The patch that this antibody covers on bacterial ketohydroxyglutarate aldolase has an acidic loop, with two aspartates side by side. Nearby are the target's N-terminal methionine, a glycine, a glutamine and a pair of prolines, one in the loop and one in the helix that follows it.

The target sequence: MVNINITVDPEHVSTVADVADALRARGMQVEQVLQMGFITGSAPDDSLPALKSVHGVQSVDEDRGYRLPPPAADIQ

The starting binder, an antibody Fv: VH: QVQLVQSGAEVKKPGASVKVSCKAFGYTFTDSLIHWVRQAPGQGLEWVGWIYPDDGDTNYAQKFQGRVTMTRDTSISTAYMELSRLRSDDTAVYYCARQDIAELYYDIWGQGTMVTVSS VL: DIQMTQSPSSVSASVGDRVTIACRASESVNNFLNWYQQRPGKAPQLLIYAASSLYSGVPSRFSGSGSGTDFTLTINSLQPEDFATYYCQQTADSPKTFGGGTKLEIK

In silico complex, binder last:
């Protein structure tokens, strides 16, 4: 699962809940649906192409809410 | 009749490279991801990585990073996996598998390509 | 990496028996879990996706259950063609790891 932010196009901000439902159908775990047309959550990395094609989606951006690697994992 | 047809068996020396092809039939090649999965003799399945043929984006398992390159030629509906600096524990059958872009499962698999690495 | 543990590693059963195979993930994979059947010398074939959804054309004697970390494949009324090795796979995270496999032998 990677953390993602969805930007809904301006024409669909009033129907953001419908966009969120379509994203859930494509495998997104939706966490927040914001009335300004942003949807947050997580999805498998190989599902991102399907999310980008959802009607009303302007962009799909990976939120780098990752933790830095532990020093021991940092390169061996 | 949707299918993936892979290139024939390969015998390689340690340190060489191998390039396996996977040709798609019966569906729009750019609509689905292609995953590569290998299986050493008598062993289980090991995921190698994926390629999205539409834009060429890839993701590799960390243990193969730096040794594997996945490419495609959309004009002939063919995906490729190249593995370099071969060693004996790379001996395996290499499968390509189609992921439905919407459904996240591998419904069509190639027949497999045996790669033998021996000194 | 998410580790997938299958049990048992092998099982012998008779035609008509009910067989259950367990798969455990080292961390939650939600419902992003697939089951595959592999016959000797053949590529794997999809049986179950999304933990419990039966793939088109797969006999209804196959069923999947579970979510999160604990999953089960059940074969009701075992048939001779069910002689194979079975694998679970998580698709939540890369690498998309498989279980170690369960070899089903028909008595």
């Amino acid at each position: 699962m990677v953390n993602i932010n969805i930007t809904v196009d301006p024409e669909h901000v009033s129907t953001v809940a419908d966009v969120a439902d379509a994203l859930r159908a494509r495998g997104m775990q939706v966490e927040q649906v914001l009335q300004m047309g942003f949807i947050t959550g997580s999805a498998p990395d190989d599902s991102l192409p399907a999310l980008k094609s959802v009607h009303g989606v302007q962009s799909v951006d990976e939120d780098r809410g990752y933790r830095l690697p532990p020093p021991a994992a940092d390169i061996q | 009749q949707v299918q993936l047809v892979q290139s024939g068996a390969e015998v390689k020396k340690p340190g060489a490279s191998v390039k396996v092809s996977c040709k798609a039939f019966g569906y729009t090649f750019t609509d689905s991801l292609i995953h590569w999965v290998r299986q050493a003799p008598g062993q289980g399945l090991e995921w190698v990585g994926w390629i999205y043929p539409d834009d060429g984006d890839t993701n590799y398992a960390q243990k193969f990073q730096g040794r594997v390159t996945m490419t495609r030629d959309t004009s002939i509906s063919t995906a490729y996996m190249e593995l370099s600096r071969l060693r004996s524990d790379d001996t395996a059958v290499y499968y390509c598998a189609r992921q439905d872009i919407a459904e996240l499962y591998y419904d069509i698999w190639g027949q497999g390509t045996m790669v033998t690495v021996s000194s | 990496d998410i580790q997938m543990t299958q049990s048992p590693s092998s099982v012998s059963a008779s035609v008509g028996d009910r067989v259950t195979i367990a798969c455990r993930a080292s961390e939650s994979v939600n419902n992003f879990l697939n089951w595959y059947q592999q016959r000797p010398g053949k590529a794997p074939q999809l049986l179950i996706y999304a933990a419990s959804s039966l793939y088109s054309g797969v006999p209804s004697r196959f069923s999947g259950s579970g979510s999160g970390t604990d999953f089960t494949l059940t074969i009701n009324s075992l048939q001779p063609e069910d002689f194979a090795t079975y694998y679970c796979q998580q698709t939540a995270d890369s690498p998309k790891t498989f279980g170690g496999g369960t070899k089903l032998e028909i008595k």

Binder residues are labelled heavy or light and numbered sequentially along each chain, without an antibody numbering scheme. Every structure and change in binding here is a computer prediction, and none has been measured.

The first step is light T91I, in CDR-L3, and the predicted verdict is lower affinity. The threonine only grazes target P44 and D46. With isoleucine the binder has no reliable placement, so there are no new contacts to explain the loss. The larger side chain may fit poorly, and the threonine stays.

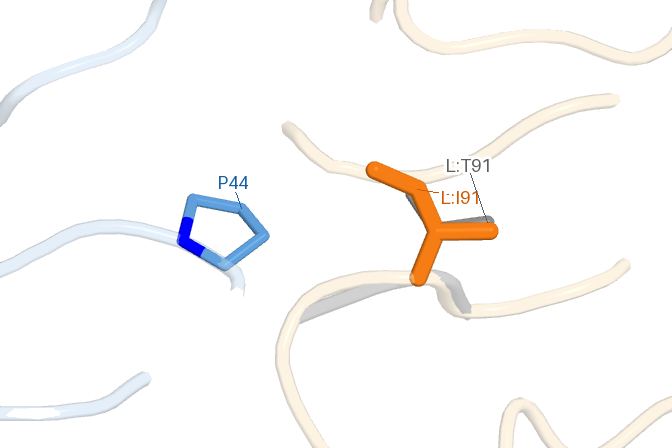
Light T91I beside target P44, with the old side chain in gray, the new one in orange and the target in blue. These views use one predicted model apiece and draw its polar contacts as dashes; the text goes by what most predictions agree on, which may be fewer bonds.

Heavy Q99K, in CDR-H3, leaves the antibody a stronger predicted binder. Like the glutamine, the lysine rests against target D46 and hydrogen-bonds to its backbone. Around it, heavy H35 gains a hydrogen bond to D46 and light F32 reaches target Q29, while heavy L104 lets go of target D46 and S47. A positive charge seems a natural match for an acidic loop, but no new salt bridge appears, so the cause is uncertain. The edit is carried forward.

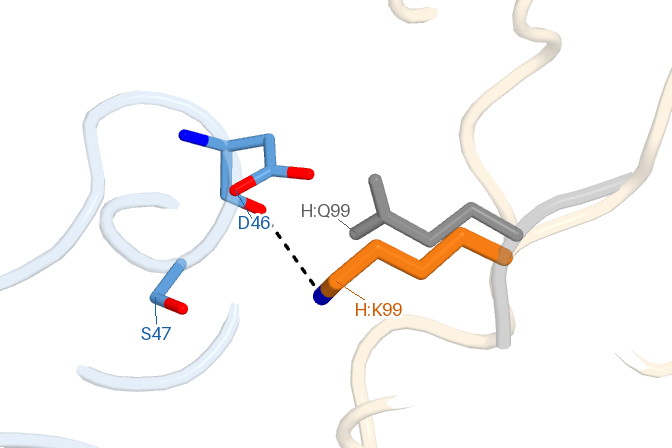
Heavy Q99K with target D46 and S47.

Light F32D, in CDR-L1, is likely a major setback. The phenylalanine ring lies across target M1, G27, Q29 and P44, whereas aspartate merely brushes M1 and P44. A short, charged side chain is probably poor cover for this largely nonpolar surface, and the edit is dropped.

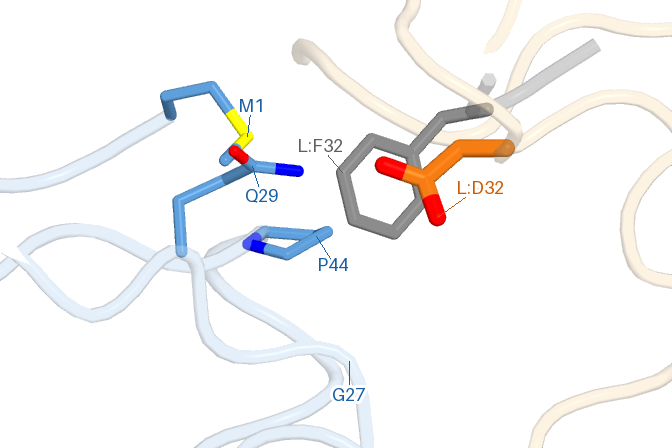
Light F32D with target M1, G27, Q29 and P44.

A quick look at light F32N suggests that it hurts predicted binding. Asparagine makes the same faint contact with target M1 and P44 as aspartate did, though the penalty is smaller. Losing the ring thus seems costly in itself, and a negative charge may add to the cost. Phenylalanine stays.

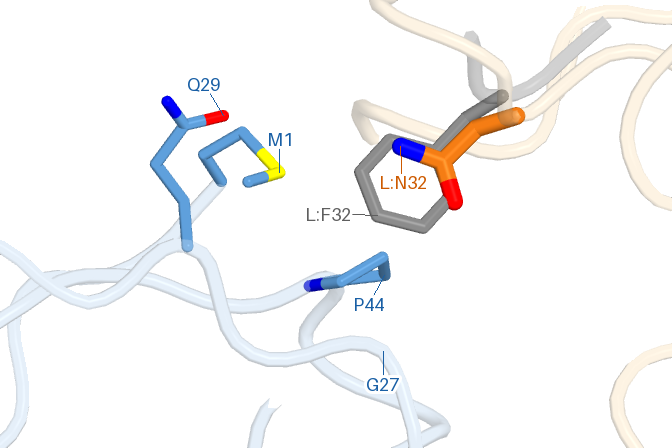
Light F32N with target M1, G27, Q29 and P44.

With heavy K99H, binding would probably be about the same as in the best design so far. Histidine still sits against target D46, but its backbone hydrogen bond is gone, as is the bond from heavy H35. Since histidine is usually mostly neutral, neither those bonds nor a full positive charge looks essential. The lysine is kept.

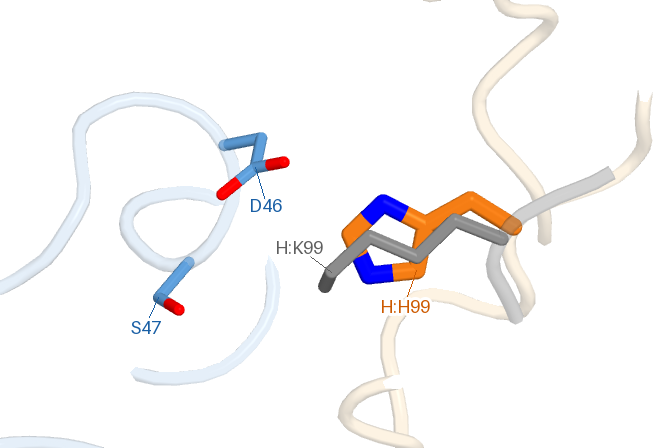
Heavy K99H with target D46 and S47.

For light K96N, in CDR-L3, the prediction is a sharp drop in affinity. The lysine forms salt bridges with target D45 and D46, which a short, neutral asparagine cannot do. That is a plausible cause, although the edited complex is too uncertain for its contacts to be read. The edit is discarded.

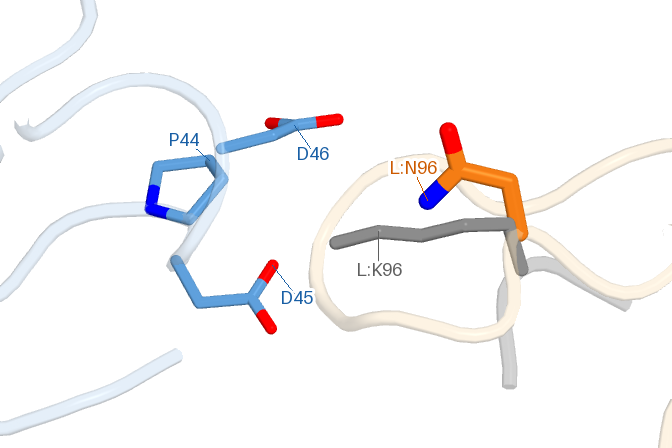
Light K96N with target P44, D45 and D46.

Light F32S makes for a weaker binder in the model. Of the ring's contacts with target M1, G27, Q29 and P44, serine keeps only a glancing touch on P44. Small polar residues appear unable to replace that broad, flat surface, so phenylalanine remains.

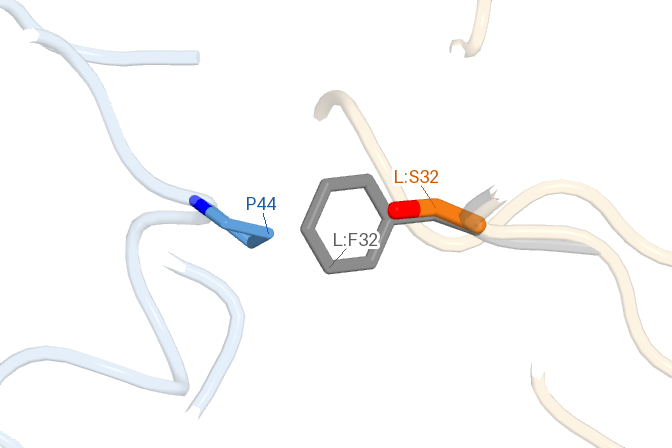
Light F32S near target P44, with the old binder laid onto the new pose.

Light N30Y, in CDR-L1, is likely an improvement. The asparagine hardly reaches target M1 and Q29, while tyrosine settles against both. Its larger ring presumably extends the cover that light F32 already gives this region. The tyrosine joins heavy K99 in the best design so far.

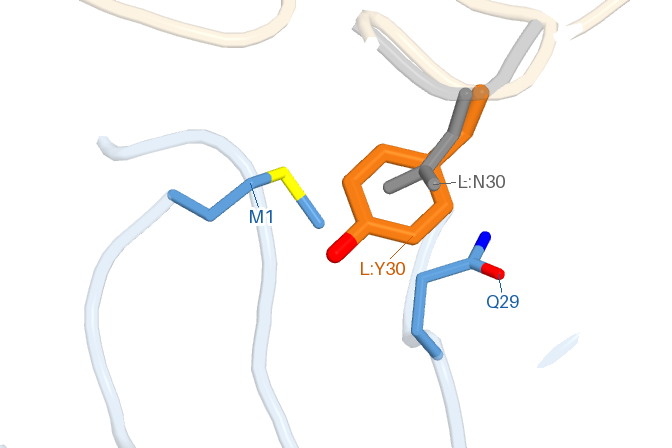
Light N30Y with target M1 and Q29.

Heavy W50Y, in CDR-H2, seems to make little difference to predicted binding. Tyrosine reproduces the tryptophan's hydrogen bond to target D45 and its packing against D45 and D46, although heavy I101 slips off target P49. Either residue offers a ring with a hydrogen-bond donor, which may be all this site needs. The step is not adopted.

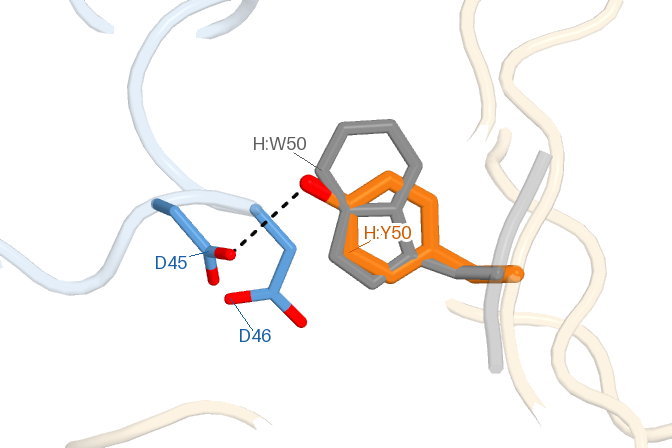
Heavy W50Y with target D45 and D46.

If light K96Y were made, binding would probably be badly compromised. Tyrosine hydrogen-bonds to the backbone of target D45 and D46 and to the D45 side chain, and it leans on D46. Heavy K99 even picks up a salt bridge to D46. Apparently none of this replaces a positive charge that pairs with both aspartates, so light K96 stays.

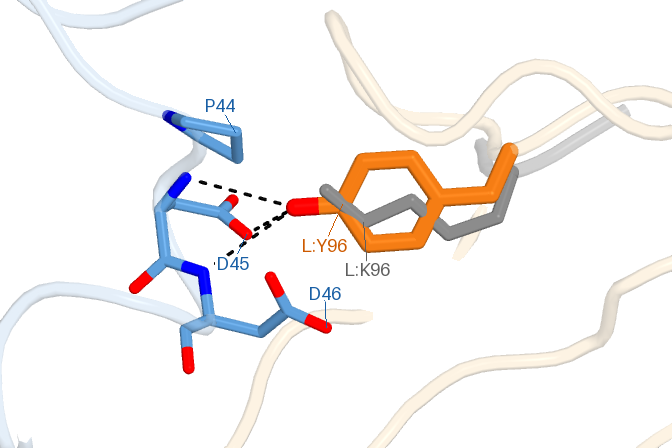
Light K96Y with target P44, D45 and D46.

The computed verdict on light A92L, in CDR-L3, is much lower affinity. Alanine nestles against target M1, and their backbones share a hydrogen bond. Leucine still touches M1, but that bond disappears, and light Y30 and F32 both lose their hold on the methionine. The extra bulk probably pushes M1 out of its seat. Alanine is retained.

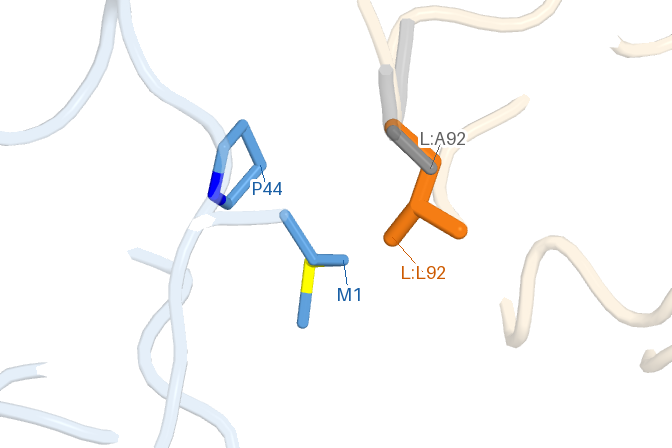
Light A92L with target M1 and P44.

Heavy Y106L, in CDR-H3, leaves a binder predicted to be about equally good. The tyrosine only skims target D46, and leucine makes no lasting contact with the target, so there seems to be little to lose. The best design so far is unchanged.

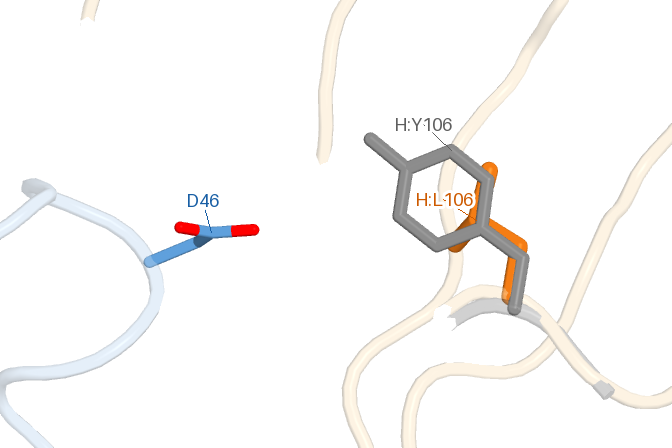
Heavy Y106L with target D46.

Heavy L33F/W50Y is likely a gain. In CDR-H1, leucine packs against target D46, while phenylalanine spans both D46 and P49. The tyrosine at heavy 50 keeps the hydrogen bond and packing with target D45 but no longer lies against D46. Heavy W50Y alone was neutral, which points to the new ring on the proline, though the edits may depend on each other. Both are carried forward.

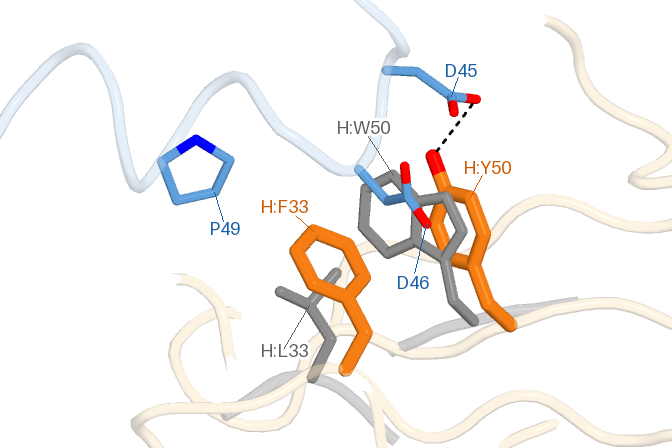
Heavy L33F/W50Y with target D45, D46 and P49.

On a quick read, heavy D54E/light T91S seems neutral for predicted binding. Neither acid at heavy 54, in CDR-H2, holds a contact with the target, and serine at light 91 grazes target P44 and D46 just as threonine does. Heavy Y106 gains a hydrogen bond to D46 without evident benefit. Neither edit is kept.

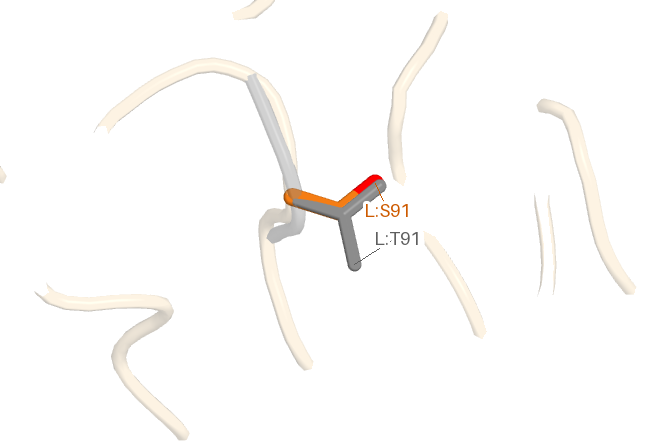
Light T91S, with no target residue close enough to be drawn.

With heavy Y50N/light S94K, binding would probably suffer severely. Heavy Y50 and light S94, in CDR-L3, each hydrogen-bond to target D45. After the edits, the asparagine just brushes target D46, the lysine scarcely meets D45, and heavy N59 loses its own bond to D45. The collapse of this network is the likely cause, but the blame cannot be assigned to either edit alone. Both are dropped.

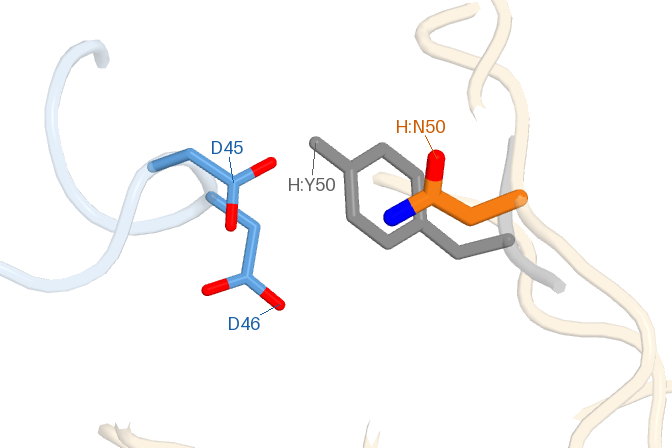
Heavy Y50N with target D45 and D46.

The best design overall carries heavy L33F/W50Y/Q99K and light N30Y. It is predicted to bind far better than the starting antibody, with moderate confidence in the modelled interface.

Its sequence: VH: QVQLVQSGAEVKKPGASVKVSCKAFGYTFTDSFIHWVRQAPGQGLEWVGYIYPDDGDTNYAQKFQGRVTMTRDTSISTAYMELSRLRSDDTAVYYCARKDIAELYYDIWGQGTMVTVSS VL: DIQMTQSPSSVSASVGDRVTIACRASESVYNFLNWYQQRPGKAPQLLIYAASSLYSGVPSRFSGSGSGTDFTLTINSLQPEDFATYYCQQTADSPKTFGGGTKLEIK

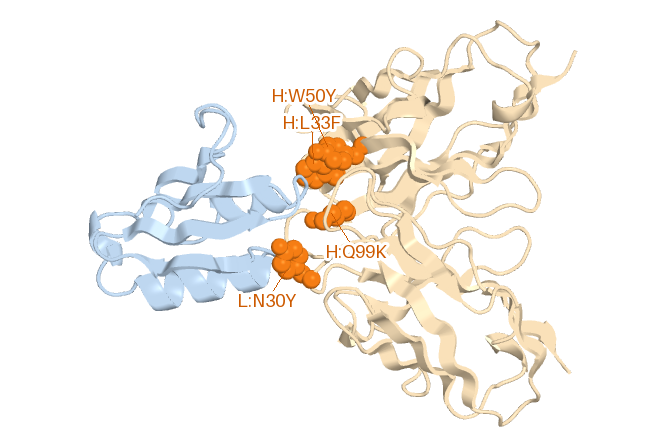
The whole final complex, with the target in pale blue, the binder in pale orange and the side chains that differ from the start as orange spheres.

So what does this target want from a binder? At the acidic loop, the predictions favor a lysine at light 96 that pairs with both target D45 and D46, surrounded by hydrogen-bonding partners. Heavy Y50, heavy N59 and light S94 serve D45, while heavy H35 and K99 serve D46. There is some latitude here: tryptophan and tyrosine fare alike at heavy 50 when compared directly, as do lysine and histidine at heavy 99.

On either side of the loop, the predictions favor aromatic rings. Light Y30 and F32 together cover target M1, G27, Q29 and P44, and heavy F33 joins heavy Y52 and I101 at target P49. Light 92 is best left small, so that its backbone can bond to target M1. The changes to avoid are small polar or acidic residues at light 32, bulkier aliphatic ones at light 91 or 92, loss of the charge at light 96, and combinations that strip the hydrogen bonds from target D45.